User: The target is a phosphomannomutase from Campylobacterota: MKSFKIKDRIFKLSDIKRFYTAVVIKSGYGDEVTEISFKWFDSEGKGRVEPIGFGIFIITKDEHKYQFLFNTREELDEQMGLIHLEINHP

The starting binder is a nanobody: QVQLVESGGGLVQAGDSLRLSCAASGRTFSYYSMGWFRQALGKEREFVAVIRWLLGSTYYTDSVKGRFTISRDNAKNTVYLQMNSLKPEDTAVYYCARLEDRYTESENPEEYVDYWGQGTQVTVSS

Predicted complex (target, then binder):
Amino acid sequence: MKSFKIKDRIFKLSDIKRFYTAVVIKSGYGDEVTEISFKWFDSEGKGRVEPIGFGIFIITKDEHKYQFLFNTREELDEQMGLIHLEINHP
Amino acid sequence: QVQLVESGGGLVQAGDSLRLSCAASGRTFSYYSMGWFRQALGKEREFVAVIRWLLGSTYYTDSVKGRFTISRDNAKNTVYLQMNSLKPEDTAVYYCARLEDRYTESENPEEYVDYWGQGTQVTVSS
């Protein structure tokens, strides 16, 4: 069974419904935040919005949503690399 | 910087098969969906096929279902499009693309493309 770890949490690939990355920014309403694409952030949002973080988002088949935020895109990319290694090495 | 280089295009007859390849090079965010888009002369670019990185799920435009197969080799950073039973209406420039995994089947996947290849011509004669 292929699985991987993010921080203190282990995920089995077979339990995952969705896996995606996004930039998290403030929506402009109090403490509300929203997920946007990296494409939008780099083109429309760059220099105009401050990112709260760069995230990995997982929705499991039982419909629980998990969020993991990283301070930099480099840290996010490093975590993605670790996941790649874990799922492609027995 | 990501660079996407397509190969395998050409001139073929209706009913033939053709296999496109797209090699990704350069350092970066290599853990993304990959896809193929095409643009026929005088038309807008349209979605053909995508494949997700982690889950490996595929999604095709209706006109190519059953004829085209997208696949990927993550160790080689390469995506493929196997095109069978080619028709003249498949004539187009085919573009390899890298996409964020945020798209849904109800959306135009092009909205999530962050890097495009230069394109490879496929011409299908009757």
């Amino acid at each position: 069974m292929k699985s991987f770890k993010i921080k203190d949490r282990i995920f089995k690939l077979s339990d995952i419904k969705r896996f995606y990355t996004a930039v998290v920014i403030k929506s402009g309403y109090g403490d509300e935040v929203t997920e946007i694409s990296f494409k939008w952030f780099d083109s429309e949002g760059k220099g105009r919005v401050e990112p709260i973080g760069f995230g990995i988002f997982i929705i499991t088949k039982d419909e629980h949503k998990y969020q993991f935020l990283f301070n930099t895109r480099e840290e996010l990319d490093e975590q993605m690399g670790l996941i790649h290694l874990e799922i492609n090495h027995p | 910087q990501v660079q996407l280089v397509e190969s395998g295009g050409g001139l073929v007859q209706a009913g033939d098969s053709l296999r496109l390849s797209c090699a990704a090079s350069g350092r970066t965010f290599s853990y993304y969906s990959m896809g193929w888009f095409r643009q026929a002369l005088g038309k807008e670019r349209e979605f053909v096929a995508v494949i997700r990185w982690l889950l490996g799920s595929t999604y095709y435009t209706d006109s190519v279902k059953g004829r085209f197969t997208i696949s990927r080799d993550n160790a080689k950073n390469t995506v493929y499009l196997q095109m069978n039973s080619l028709k003249p209406e498949d004539t187009a420039v085919y573009y390899c693309a890298r996409l964020e995994d945020r798209y849904t089947e109800s959306e135009n996947p092009e909205e999530y493309v962050d890097y495009w290849g230069q394109g490879t011509q496929v011409t299908v004669s009757s």

How does it sit?

Model: Every structure and outcome here is a computed prediction, unconfirmed by measurement. Numbering is sequential along each chain, not an antibody scheme.

The binder's Tyr31 in CDR1 and Trp53 in CDR2 lie against the target helix carrying Met80 and His84, while binder Leu54 meets target Phe4, Leu13 and Phe19. CDR3 reaches target Arg18, Tyr20 and the stretch from Glu35 to Lys39.

User: The first round changes CDR3, where Tyr103 grazes target Arg18 and the Glu111 backbone hydrogen-bonds to target Lys39. Quick check on Tyr103→Arg with Glu111→Gly: gain, loss, or wash?

Model: A large predicted loss. No reliable pose emerges, so contacts cannot explain it or separate the mutations.

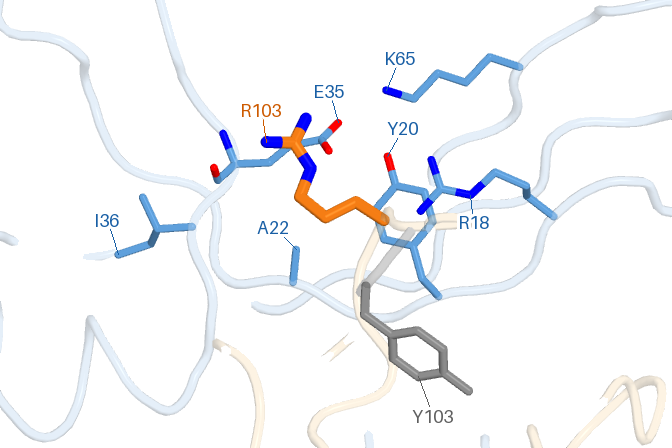
Tyr103→Arg laid onto the earlier pose, with the old side chain gray, the new one orange, and target residues including Arg18, Tyr20 and Glu35 blue. Throughout, dashed lines are the polar contacts of just the one model drawn; the description keeps to bonds found in a majority of the models.

User: Glu100 in CDR3 touches target Ser37 and hydrogen-bonds to the target backbone at Phe38 and Lys39. Does Glu100→Thr make a better or a worse binder?

Model: A worse one, as modelled. Threonine finds no lasting contact and the pose shifts. It is probably too short to replace those hydrogen bonds.

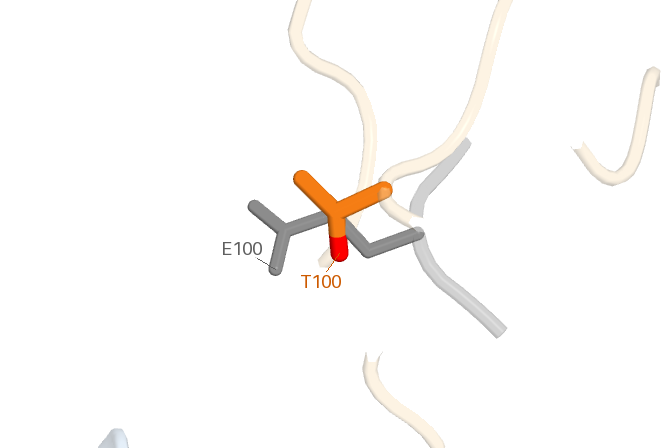
Glu100→Thr, with the old binder laid onto the new pose.

User: Leu55 in CDR2 touches target Ile16, Arg102 in CDR3 lies on target Tyr20 and pairs with target Glu35, and Glu111 bonds to target Lys39. Gain, loss or no change from Leu55→Tyr, Arg102→Lys and Glu111→Tyr?

Model: A large predicted gain, making this the current lead. The pose shifts: Lys102 pairs backbone to backbone with target Phe19, and binder Asp101 forms a salt bridge with target Arg18. Tyr55 reaches target Lys2, Phe4, Leu13 and Ile87, while Tyr111 has no stable partner. Pairing with the target strand may drive the gain, but no single mutation can be credited.

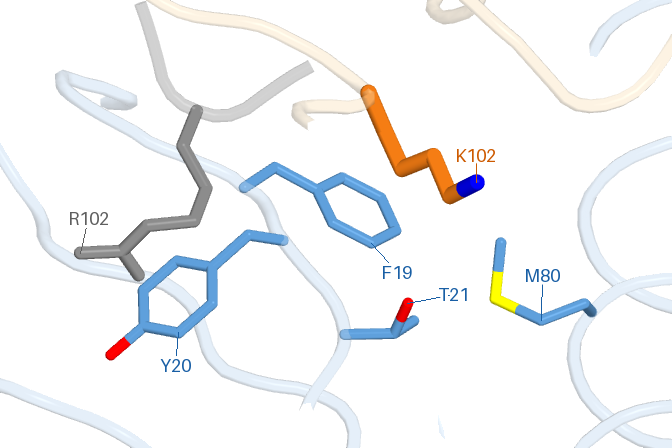
Arg102→Lys near target Phe19, Tyr20 and Met80, with the old binder laid onto the new pose.

User: Besides its backbone bond, Lys102 rests against target Phe19 and Met80. Might Lys102→Ala bind more poorly?

Model: No; it is expected to bind better and becomes the current lead. Alanine keeps both the bond and the packing with target Phe19, while binder Tyr31 gains contacts with target Asp77 and Met80. In this pose the backbone seems to do the work, making a long charged side chain unnecessary.

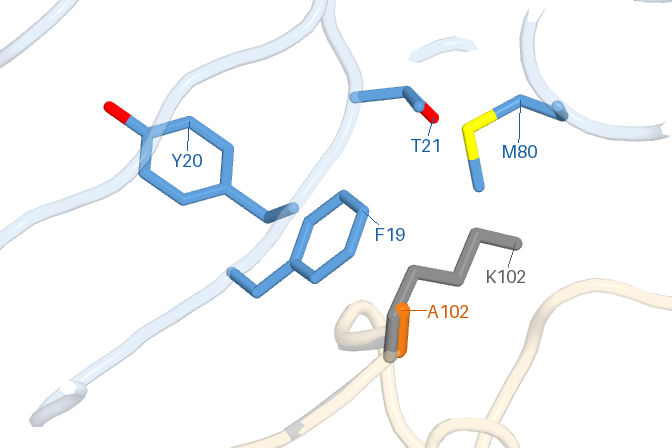
Lys102→Ala beside target Phe19 and Met80.

User: Tyr55 touches target Lys2, Leu13 and Ile87 and bonds to target Ser3. Glu105 in CDR3 has a backbone bond with target Lys17 and a salt bridge with target Lys61. Is Tyr55→Asp with Glu105→Asp worse than the current lead?

Model: No, it is predicted to be better, and both carry forward. Asp55 touches only target Leu13, and Asp105 keeps its backbone bond while settling against target Lys17. Binder Leu54 gains a backbone hydrogen bond to target Asn88, and binder Glu100 a salt bridge with target Arg18. Shorter side chains may let the loops seat better.

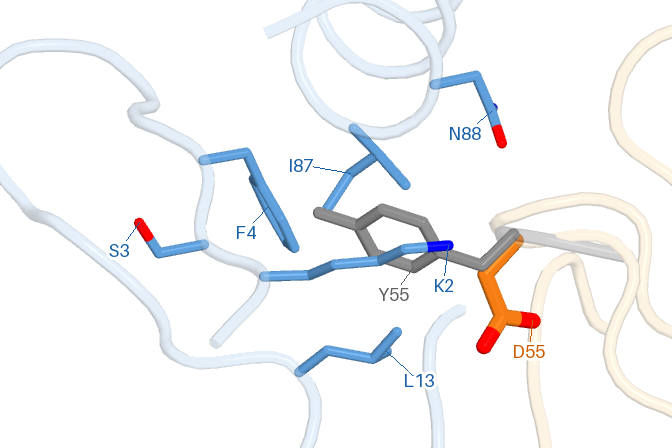
Tyr55→Asp among target Lys2, Ser3, Leu13 and Ile87.

User: Tyr31 contacts target Thr21, Asp77 and Met80, and Asp101 pairs with target Arg18. Tyr103 now covers target Leu13 and Ile16, its backbone bonded to target Phe19. Tyr31→Asp, Asp101→Pro and Tyr103→Lys: gain, loss, or wash?

Model: A large computed loss, with no dependable pose. Plausible causes include an acid facing target Asp77, a lost salt bridge and a charge on a hydrophobic patch.

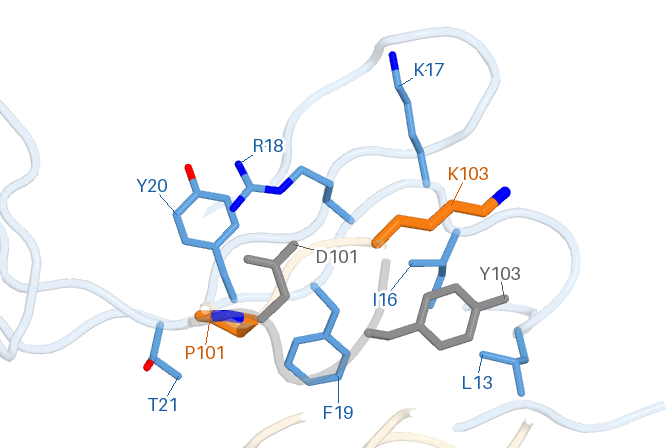
Tyr103→Lys and Asp101→Pro laid onto the earlier pose, near target Leu13, Ile16, Arg18 and Phe19.

User: Asp105 sits against target Lys17, and Tyr112 in CDR3 against target Arg18. Do Asp105→Asn and Tyr112→Trp give a better or a worse binder?

Model: Worse, by prediction. Asn105 keeps the backbone bond and adds a hydrogen bond to target Ile16, and Trp112 still meets target Arg18. The contacts offer little explanation, though losing a negative charge near target Lys17 may matter.

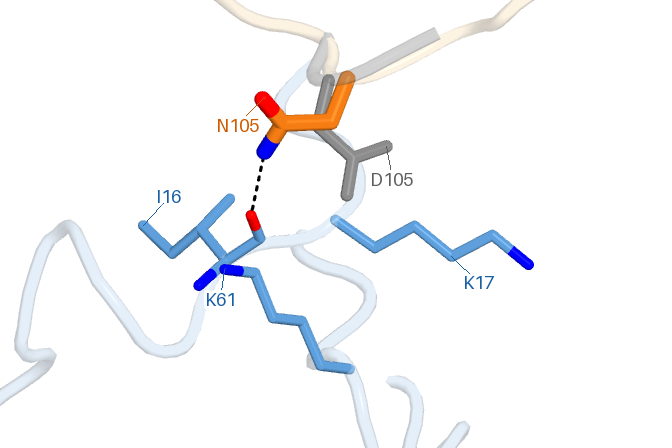
Asp105→Asn with target Ile16, Lys17 and Lys61.

User: Trp53 lies on target Met80 and His84, and Tyr103 on target Leu13 and Ile16. The backbone of Asp114 in CDR3 bonds to target Lys39. Gain, loss or no change from Trp53→Glu, Tyr103→Leu and Asp114→Gly?

Model: A large modelled loss. Glu53 hydrogen-bonds to target His84 but leaves Met80, Leu103 loses target Leu13, and Gly114 only brushes target Lys39. Reduced hydrophobic coverage probably contributes.

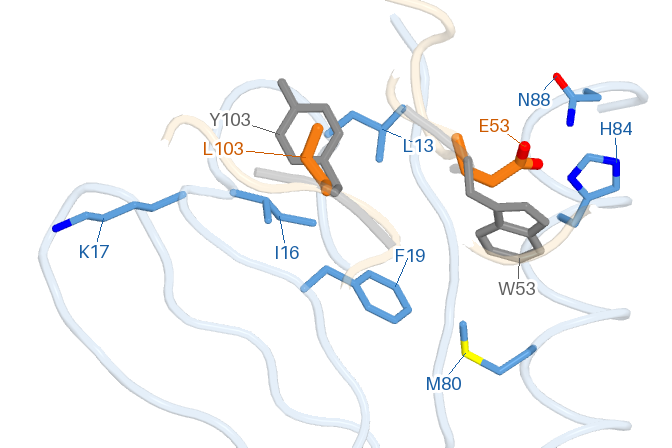
Tyr103→Leu and Trp53→Glu with target Leu13, Ile16, Met80 and His84.

User: Tyr32 in CDR1 just grazes target Thr21 and Phe38. Might Tyr32→Val bind more poorly?

Model: No; similar binding is expected, and the current lead stays. Valine makes no persistent contact, suggesting the ring adds little.

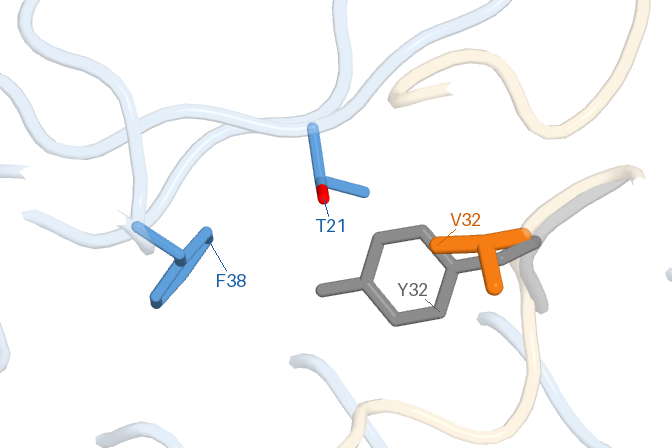
Tyr32→Val near target Thr21 and Phe38.

User: Leu54 nestles among target Leu13, Phe19 and Ile87, Glu100 pairs with target Arg18, and Tyr103 covers target Leu13 and Ile16. Is the variant with Leu54→Val, Glu100→Phe and Tyr103→Gln worse than the current lead?

Model: Yes, far worse in prediction, with no convincing pose. Weakening the hydrophobic packing from both loops around target Leu13 may be responsible.

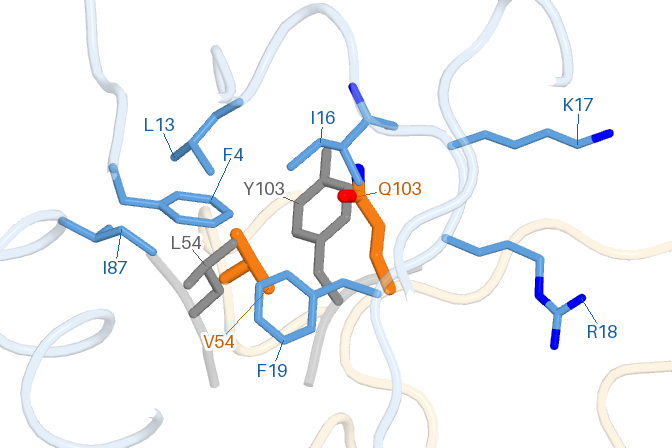
Leu54→Val and Tyr103→Gln with target Leu13, Ile16, Phe19 and Ile87.

User: Leu54 and Glu100 have those same partners, and Asp55 touches target Leu13. Quick check on Leu54→Ala, Asp55→Leu and Glu100→Asp: gain, loss, or wash?

Model: A large predicted loss. Ala54 still touches target Phe19, but Leu55 takes over the hydrophobic patch, and Asp100 moves to target Ser37 and Lys39. The shifted pose breaks the Ala102 backbone bond to target Phe19 and the Asp101 bridge to target Arg18, which likely outweighs the new packing.

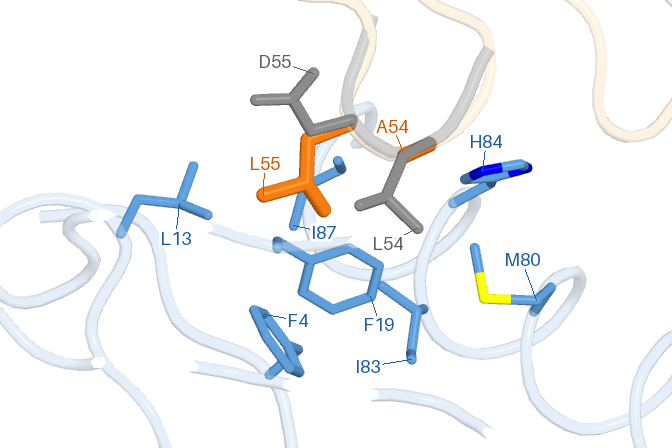
Leu54→Ala and Asp55→Leu near target Leu13, Phe19 and Ile87, with the old binder laid onto the new pose.

User: Trp53 rests on target Met80 and His84. Does Trp53→Val alone make a better or a worse binder?

Model: Neither; predicted binding stays comparable, and tryptophan is kept. Valine only skims target His84, while binder Tyr31 picks up target Leu76. The large ring appears dispensable.

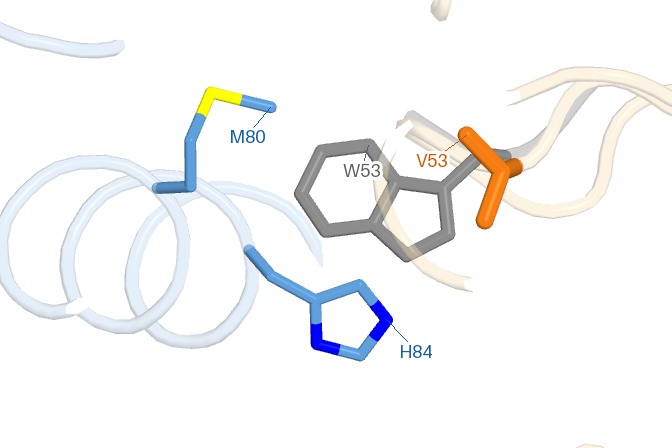
Trp53→Val beside target Met80 and His84.

User: Asp55 touches target Leu13, Ala102 pairs with target Phe19, and Tyr112 leans on target Arg18. Gain, loss or no change from Asp55→Leu, Ala102→Gly and Tyr112→Phe?

Model: A large computed loss, without a trustworthy pose. Glycine may loosen the strand pairing, but Leu55 also appears in an earlier losing round, so the cause is unresolved.

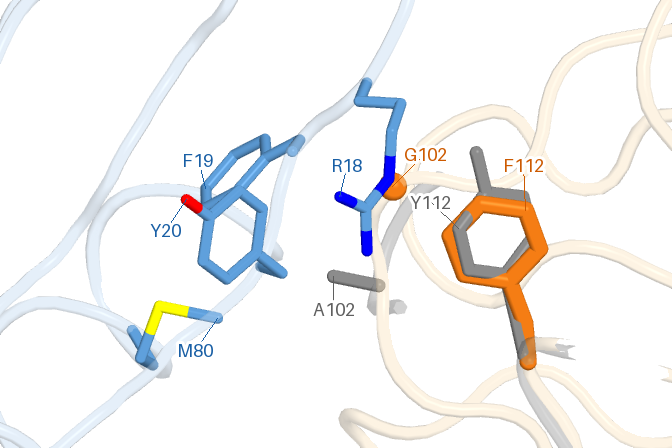
Ala102→Gly and Tyr112→Phe laid onto the earlier pose, near target Arg18 and Phe19.

User: Leu54 and Tyr103 share target Leu13, and Tyr112 meets target Arg18. Might Leu54→Thr, Tyr103→Lys and Tyr112→Trp weaken binding?

Model: Yes, much poorer binding is expected, and the binder cannot be placed reliably. Polar and charged replacements probably suit that hydrophobic patch badly.

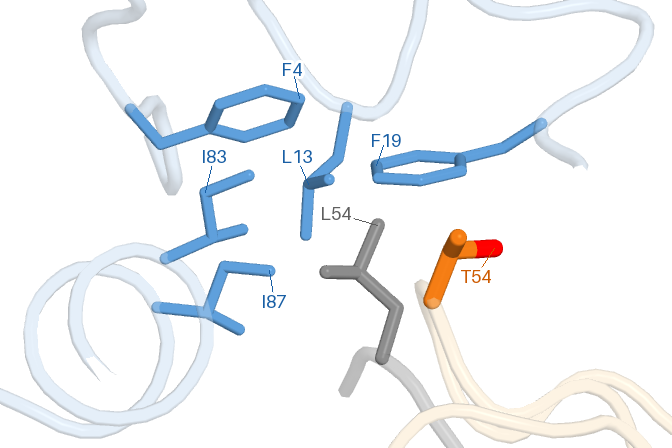
Leu54→Thr among target Phe4, Leu13, Phe19 and Ile87.

User: Arg27 in CDR1 forms a salt bridge with target Asp77 but lies near the like-charged target Arg73. Glu100 and Tyr112 both engage target Arg18. Is Arg27→Ser with Glu100→Asp and Tyr112→Leu worse than the current lead?

Model: No, it is modelled as equivalent, and the lead stays. Ser27 loses contact, the Asp100 backbone bonds to target Arg18, and Leu112 lies against that arginine. Losing an attraction and a repulsion together at position 27 may roughly cancel.

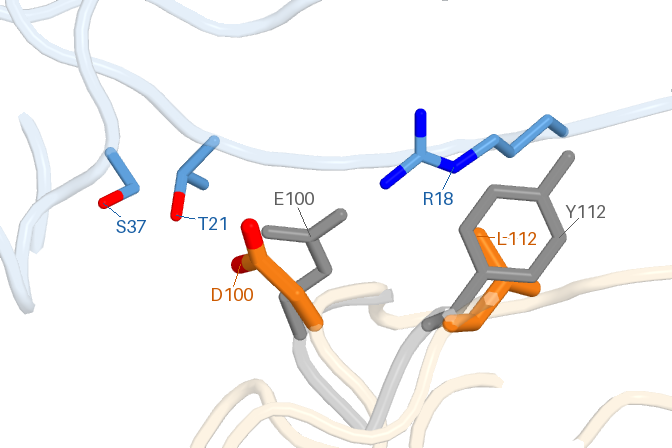
Glu100→Asp and Tyr112→Leu with target Arg18, Thr21 and Ser37.

User: Thr104 in CDR3 lightly brushes target Lys17 and Arg18. Thr104→Ser: gain, loss, or wash?

Model: A predicted wash, not carried forward. Serine makes the same faint contacts, so the methyl group seems unimportant. Binder Glu100 loses its salt bridge at no evident cost.

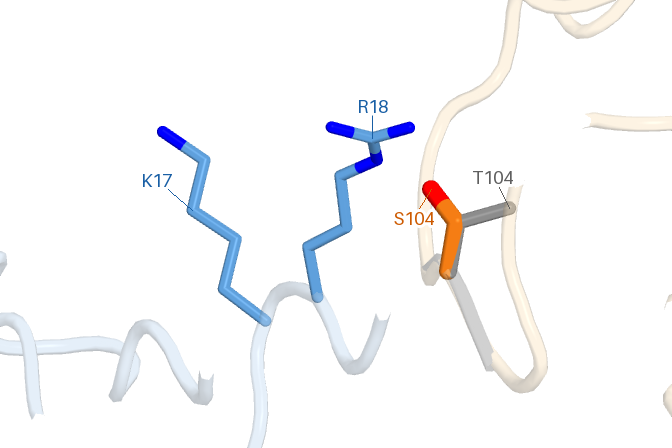
Thr104→Ser near target Lys17 and Arg18.

User: Tyr31 touches target Thr21 and Met80 and hydrogen-bonds to target Asp77. Gain, loss or no change from Tyr31→Thr?

Model: Essentially no predicted change, so tyrosine stays. Threonine retains only target Met80, suggesting the other contacts are optional.

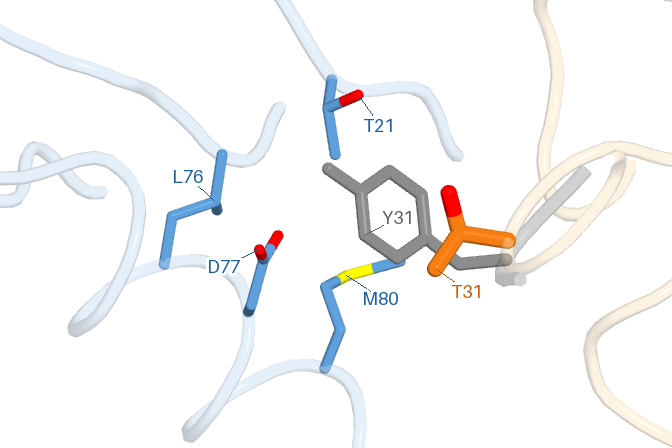
Tyr31→Thr with target Thr21, Leu76, Asp77 and Met80.

User: Which design is best overall, and what does this target want?

Model: The best carries Leu55→Asp, Arg102→Ala, Glu105→Asp and Glu111→Tyr. It has a confidently modelled interface and is predicted to bind far better than the start: QVQLVESGGGLVQAGDSLRLSCAASGRTFSYYSMGWFRQALGKEREFVAVIRWLDGSTYYTDSVKGRFTISRDNAKNTVYLQMNSLKPEDTAVYYCARLEDAYTDSENPEYYVDYWGQGTQVTVSS

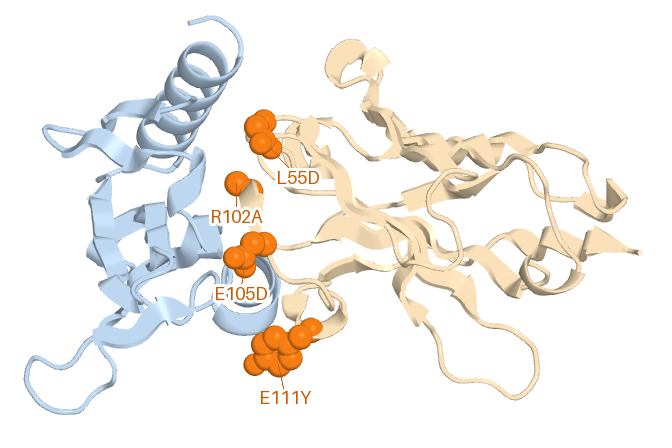
The final complex, with the target pale blue, the binder pale orange and side chains that differ from the start as orange spheres.

The predictions favor a CDR3 whose backbone pairs with the target strand at Lys17 and Phe19, with a small alanine at binder position 102. They also favor binder Leu54 and Tyr103 covering the hydrophobic patch of target Leu13, Ile16, Phe19 and Ile87, and acidic binder Asp101 and Asp105 facing target Arg18 and Lys17. Support for those four, and for binder Asp55, comes only from combined mutations.

Binder positions 31, 32, 53 and 104 each tolerate a smaller side chain, as do 27, 100 and 112 together in the final pose. The combinations the predictions disfavor shrink or add polarity at 54 and 103, remove the acid at 101 or 105, or put leucine at 55 or glycine at 102.